Designing a minibinder for GABARAPL1

The binder covers a surface of gamma-aminobutyric acid receptor-associated protein-like 1 (GABARAPL1) where strands and neighbouring helices present hydrophobic side chains, bordered largely by lysines and arginines. It has 93 residues and meets this surface mainly through its first helix. All structures and binding changes described here are computational predictions, not experimental observations.

Target sequence: MKFQYKEDHPFEYRKKEGEKIRKKYPDRVPVIVEKAPKARVPDLDKRKYLVPSDLTVGQFYFLIRKRIHLRPEDALFFFVNNTIPPTSATMGQLYEDNHEEDYFLYVAYSDESVYGK

Starting binder: SDDDREWLQDIMDNIIVRVLLMIAGAESGEDFEKAIAFAKESEEKEEDEDVRRVARRLREGVRRKAKAAEGKELAEAKRILKAEVREVFEEFQ

Co-folded model of the target and the binder:
Amino acid sequence: MKFQYKEDHPFEYRKKEGEKIRKKYPDRVPVIVEKAPKARVPDLDKRKYLVPSDLTVGQFYFLIRKRIHLRPEDALFFFVNNTIPPTSATMGQLYEDNHEEDYFLYVAYSDESVYGK
Amino acid sequence: SDDDREWLQDIMDNIIVRVLLMIAGAESGEDFEKAIAFAKESEEKEEDEDVRRVARRLREGVRRKAKAAEGKELAEAKRILKAEVREVFEEFQ
Repeated sequence: MKFQYKEDHPFEYRKKEGEKIRKKYPDRVPVIVEKAPKARVPDLDKRKYLVPSDLTVGQFYFLIRKRIHLRPEDALFFFVNNTIPPTSATMGQLYEDNHEEDYFLYVAYSDESVYGK
Repeated sequence: SDDDREWLQDIMDNIIVRVLLMIAGAESGEDFEKAIAFAKESEEKEEDEDVRRVARRLREGVRRKAKAAEGKELAEAKRILKAEVREVFEEFQ
């Protein structure tokens, strides 16, 4: 999946930041959240998030929906490595399984259940 | 710094949202006590003063509103408590 954050920041910059944050907040994980290509939902006002390891994916959905001002009837799907993560997983589990070499977890969101559509 | 403030805002938002979801999912007044206990635990374990202040505000506000809602039906008690938590969210933006 393609993330604007990686285009805007070189790998060494991202890695240094991810390592620093993981050291400073060991019970939290850094997450990049961006709108998927062609998605018909509002953009977030920021891409970089620090979330507790024990926060569930479902709880993180609620936070993102609130920040983009979605109505209860509006659809939202998350994608990690082109897969919709289970809502019962913790963000810590998701991070451990899917973080990149820069120590960030990358999450895309869309109104469609298939990435890029 | 601005980066540090952004991270701390995320921590505060996560505490507020978790309290809100605990209240929304409550099946009895005992579940309101669990939300208050979570806010208290957050207050005790967090190092940053602004984060501790949010947790304290939640603990005190939810406790006060839960006491004021004693004797009300569960749905009405939830509305009162959720409104208090939403006020805290707006206060700390």

Each variant is made from, and compared with, the best design so far, called the incumbent. Mutations are always in the binder.

1. D3H changes a helix 1 aspartate that forms a salt bridge with target K48 but lies near the like-charged target E17. Predicted binding is about the same, and the start remains the incumbent. Histidine only grazes target Y13 and E17, while binder E6 switches its salt bridge from target K46 to K48. Lost attraction and relieved repulsion may cancel.

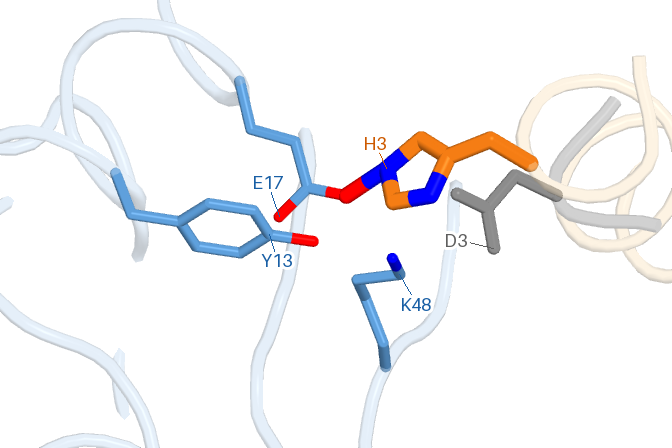
D3H beside target Y13, E17 and K48, with the old side chain gray, the new one orange and target residues blue. Each close-up shows one of several predicted models, with close polar atoms joined by dashes; some don't hold up in repeat predictions, and the text doesn't count them.

2. L20Y replaces a helix 1 leucine resting against target F62, and R86D replaces a helix 4 arginine with no lasting target contact. The modelled interface improves, and both mutations are carried forward. Y20 stays against F62, and D86 gains a salt bridge to target K66. Aromatic packing and charge pairing could each help, but their contributions cannot be separated.

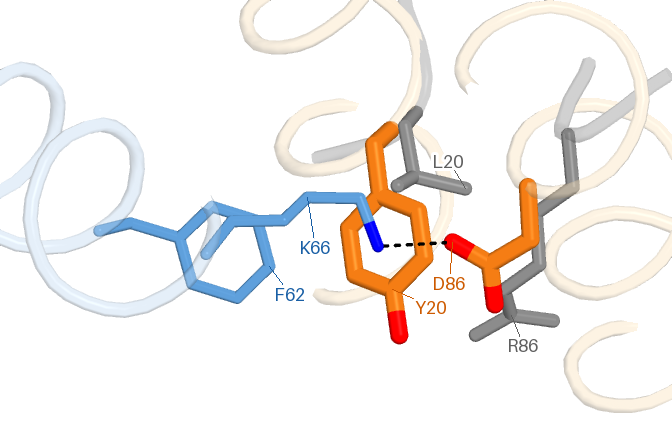
L20Y and R86D with target F62 and K66.

3. D4E lengthens a helix 1 side chain that pairs with target K24. The variant comes out level in the prediction and is not kept. Glutamate makes the same salt bridge, suggesting that either length serves, although binder E6 loses its packing against target K48.

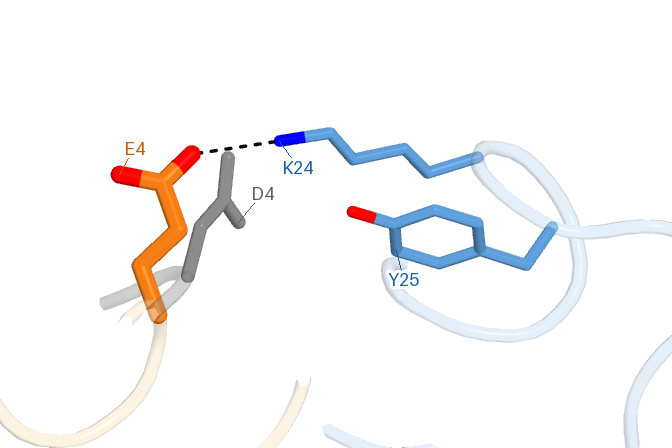
D4E near target K24 and Y25.

4. D10Y replaces a helix 1 aspartate that forms a salt bridge with target K46, lies against target Y49 and L50, and hydrogen-bonds to the L50 backbone. This is a poorer predicted binder. Tyrosine touches target K46, K48, Y49 and R67, and binder W7 gains target P30 and F104. The added packing apparently cannot repay the lost salt bridge and hydrogen bond.

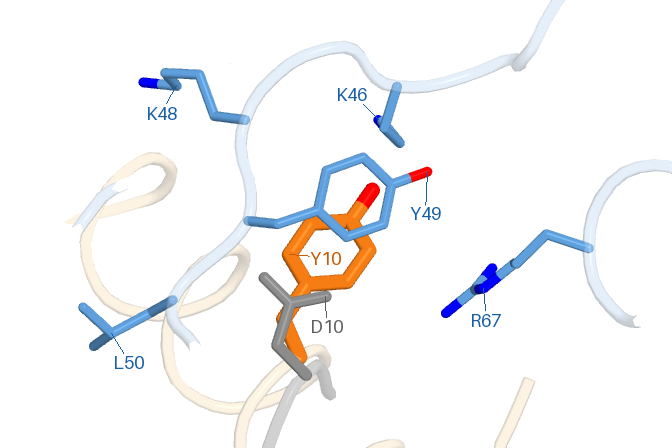
D10Y among target K46, K48, Y49, L50 and R67.

5. D10E extends that same aspartate, preserving the charge that pairs with target K46. The variant underperforms in silico. Glutamate retains the backbone hydrogen bond and bridges to both target K46 and R67, but contacts shift elsewhere. Despite some gains, binder W7, V17 and R18 lose their packing against target Y49, F62 and L55, respectively. The longer side chain may change how the helix sits.

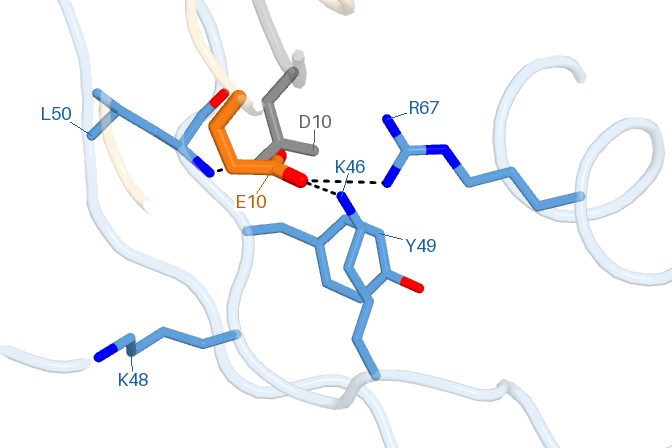
D10E with target K46, Y49, L50 and R67.

6. D10I puts a branched hydrocarbon in place of the aspartate's polar links to target K46 and L50. The modelled interface deteriorates sharply. No reliable bound arrangement emerges, so contacts cannot explain the result, though a bulky group unable to hydrogen-bond plausibly fits badly beside the target backbone.

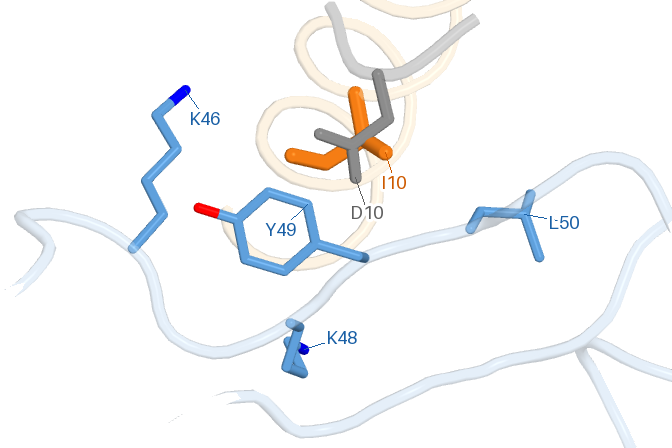
D10I and target K46, K48, Y49 and L50.

7. D10H offers a polar ring where the aspartate meets target K46, Y49 and L50. It is predicted to diminish binding, so D10 stays. Histidine contacts all three and target K48, but lacks the salt bridge and bonds to the backbone of K48 instead of L50. The ring may be too large for the original geometry.

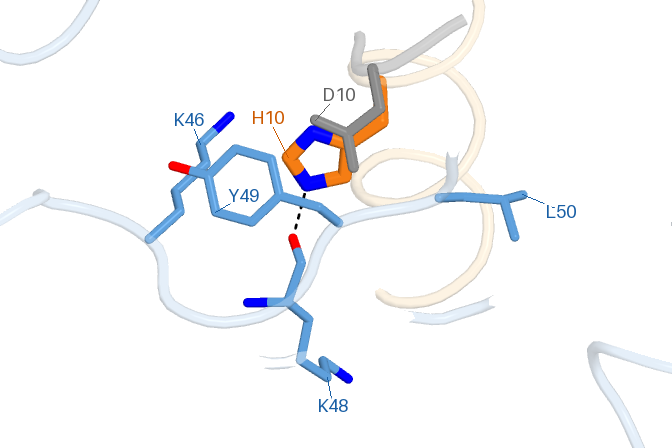
D10H beside target K46, K48, Y49 and L50.

8. Y20K and D86N alter the tyrosine against target F62 and the aspartate paired with target K66. The variant comes out behind in the prediction. K20 gives up the F62 contact and brings positive charge near K66, which N86 only brushes. Either mutation could be responsible, since both remove a complementary contact.

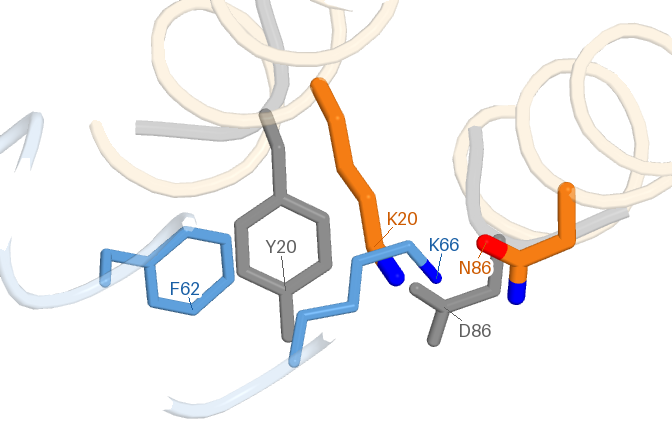
Y20K and D86N with target F62 and K66.

9. D4N neutralizes the partner of target K24, while N14H replaces a helix 1 asparagine that hydrogen-bonds to the target L50 backbone and touches target P52. The pair underperforms in silico. N4 hardly reaches K24, whereas H14 keeps the hydrogen bond and contacts target V51, P52 and L63. The cost may lie in the lost charge, the larger ring or both.

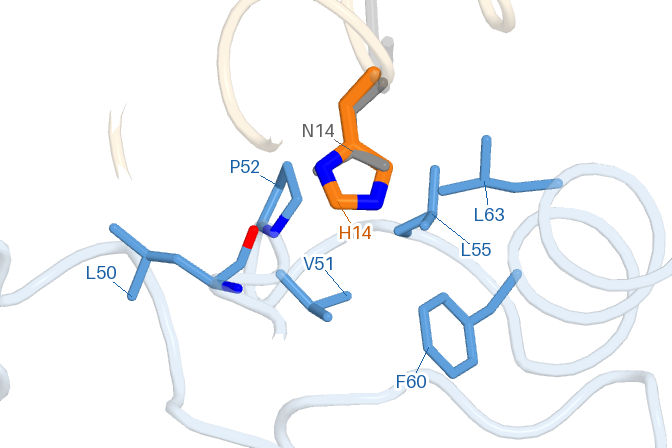
N14H among target L50, V51, P52 and L63.

10. R18E reverses the charge of a helix 1 arginine that pairs with target D54 and leans on target L55. The modelled interface deteriorates. Glutamate still touches L55 but sits close to D54, so the likely cause is attraction turned into repulsion.

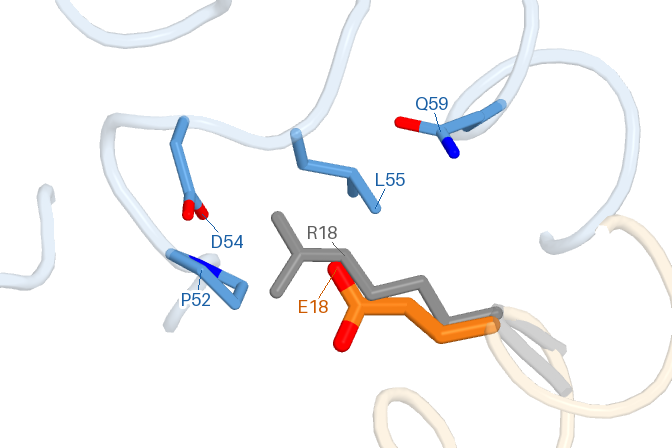
R18E near target P52, D54, L55 and Q59.

11. V17A trims a helix 1 valine lying against target F62 and L63. The prediction is essentially unchanged, and the incumbent keeps valine. Alanine reaches only L63, which suggests that this position's contact with F62 contributes little.

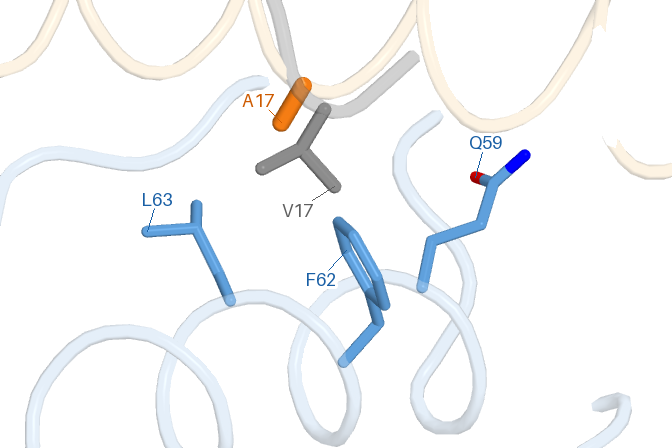
V17A with target Q59, F62 and L63.

12. D10S shortens and neutralizes the aspartate that pairs with target K46 and bonds to the target L50 backbone. It is a better predicted binder and becomes the incumbent. Serine keeps that hydrogen bond and the packing against target Y49 and L50. Binder W7 gains target P30 and F104, and binder D3 bonds to target Y13, although position 10's salt bridge and that from binder D4 to target K24 are lost. A small polar residue probably lets the helix settle more comfortably. The W7 gains cannot be the whole explanation, because D10Y produces them too.

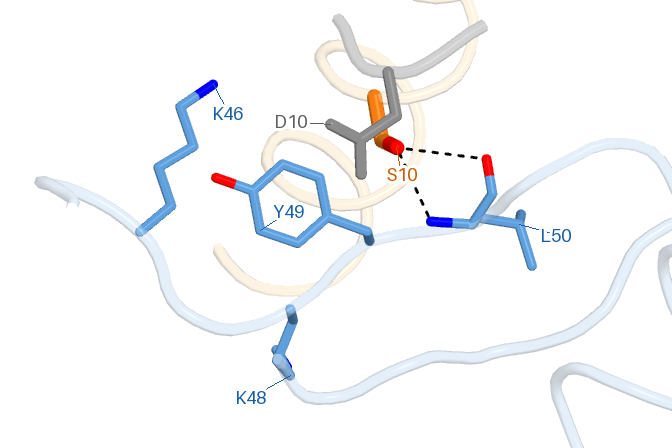
D10S beside target K46, K48, Y49 and L50.

13. E6T removes a helix 1 glutamate salt-bridged to target K48, and S10R enlarges the serine against target Y49 and L50. The variant falls far behind in the prediction. With no dependable model of the complex, there are no contacts to interpret. Arginine may be too large and too positive beside the target's lysines, and losing E6 may add to the cost.

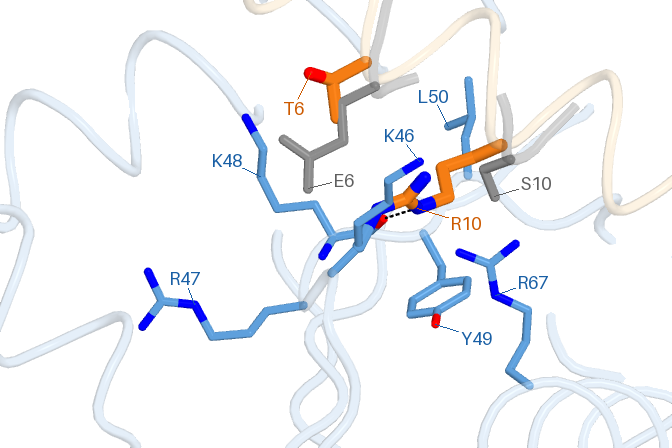
E6T and S10R with target K46, R47, K48, Y49, L50 and R67.

14. L8I reshapes a helix 1 leucine that just skims target Y25. The variant performs like the incumbent in silico and is set aside. Isoleucine makes equally faint contact, as fits a position on the interface's edge.

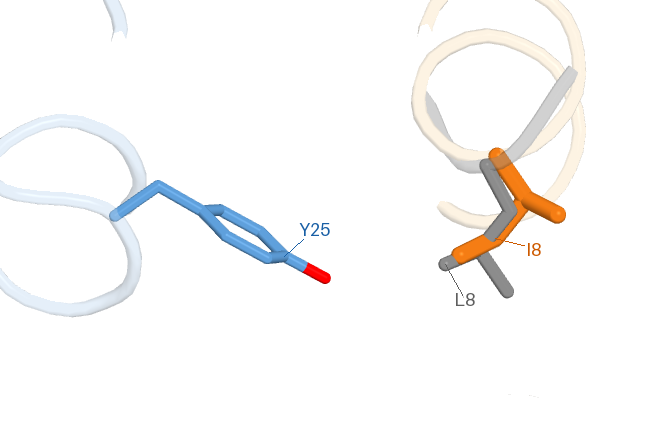
L8I next to target Y25.

15. E46Y replaces a binder loop glutamate that forms a salt bridge with target R28. The mutation is predicted to diminish binding. Tyrosine hydrogen-bonds to R28, but a neutral hydroxyl is probably a weaker partner for arginine than a carboxylate.

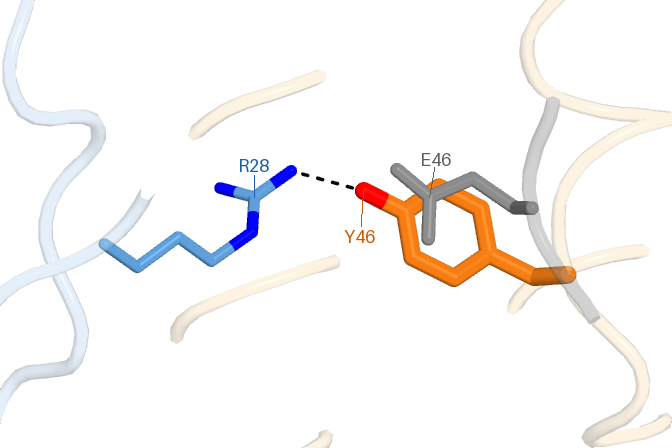
E46Y next to target R28.

16. S10M puts a long, nonpolar side chain where serine bonds to the target L50 backbone. The result is a far poorer predicted binder. Methionine touches target K46, Y49 and L50 without that bond. Binder D4 regains its salt bridge to target K24, while binder D13 loses contact with target L63. Added bulk and a missing hydrogen bond likely act together.

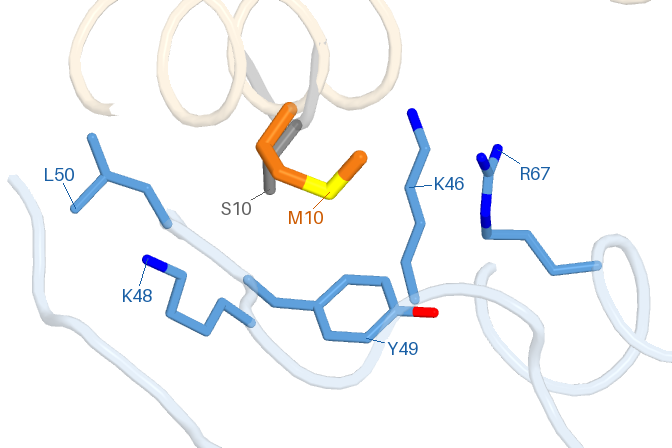
S10M among target K46, Y49, L50 and R67.

17. F89D exchanges a helix 4 phenylalanine lying against target K66 for an aspartate. The variant comes out ahead in the prediction and takes over as incumbent. D89 forms a salt bridge with target R67, beside the one between binder D86 and K66. This basic patch seems to prefer an opposite charge to an aromatic ring.

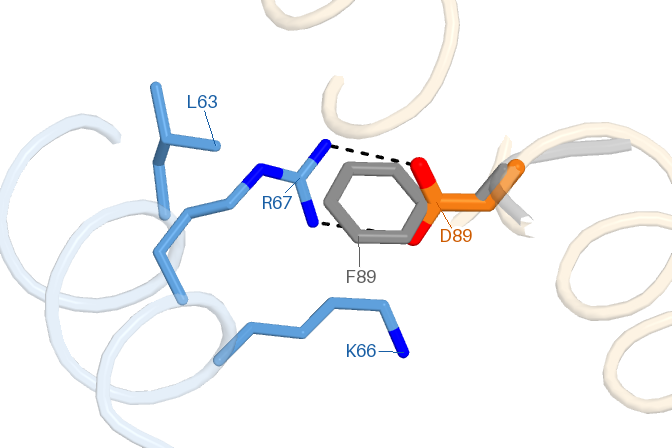
F89D with target L63, K66 and R67.

18. S10T adds a methyl group to the serine against target Y49 and L50. It underperforms in silico, so serine stays. Threonine keeps the backbone hydrogen bond and touches target K46 and Y49, but binder E6 loses its packing against K46 and a hydrogen bond to the target K48 backbone. Even one extra branch may be enough to nudge the helix.

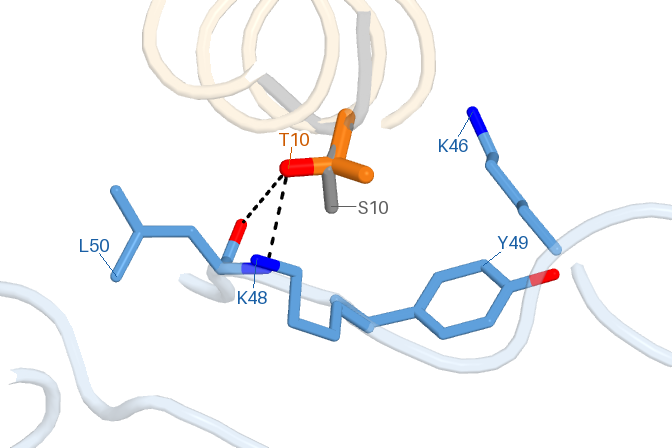
S10T beside target K46, K48, Y49 and L50.

19. N14V replaces the asparagine that bonds to the target L50 backbone and now touches target V51 and P52. The mutation is predicted to boost binding and is kept. Valine retains only the P52 contact, and binder D13 loses target L63, so the contacts do not explain the gain. Possibly a compact nonpolar group is cheaper to bury here than an amide.

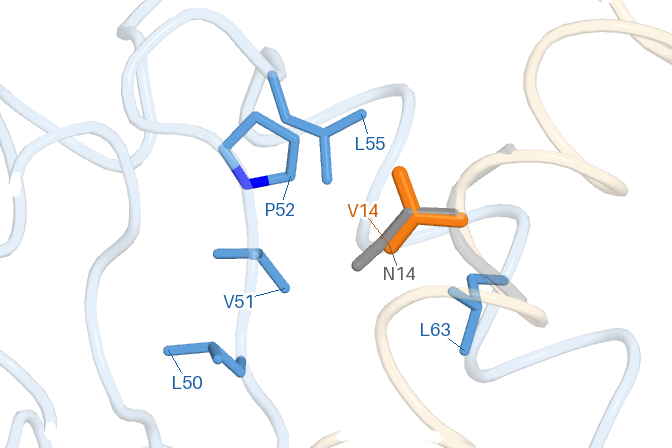
N14V among target L50, V51, P52, L55 and L63.

The best design overall is variant 19, which carries D10S, N14V, L20Y, R86D and F89D. It is a far better predicted binder than the start, and its interface is modelled with confidence.

Final binder: SDDDREWLQSIMDVIIVRVYLMIAGAESGEDFEKAIAFAKESEEKEEDEDVRRVARRLREGVRRKAKAAEGKELAEAKRILKAEVDEVDEEFQ

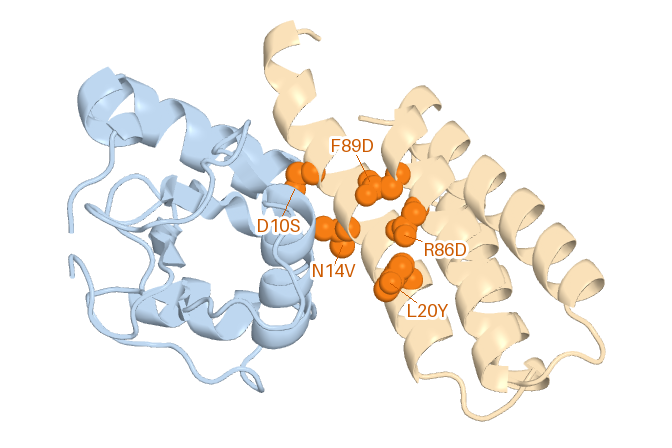
The final complex, with the target pale blue, the binder pale orange and side chains that differ from the start as orange spheres.

The predictions favor a helix that lays hydrophobic side chains along this target. Binder W7 sits among target I21, P30, L50 and F104, and binder I11 meets target Y25, R28 and L50, though neither position is varied here. Further along, binder V14 meets target P52, and binder V17, Y20 and L21 gather around target F62, with alanine tolerated at 17. Binder position 10 does best with a small side chain that hydrogen-bonds to the target L50 backbone: serine leads, and every larger residue tried fares worse.

Around this core, the predictions favor complementary charges: acidic binder residues at 46, 86 and 89 facing target R28, K66 and R67, and arginine at 18 facing target D54. Binder E6 and D13 add salt bridges to the same basic border. They disfavor bulk or branching at position 10, a tyrosine in place of the loop glutamate, and like charges beside target D54 or, less certainly, K66.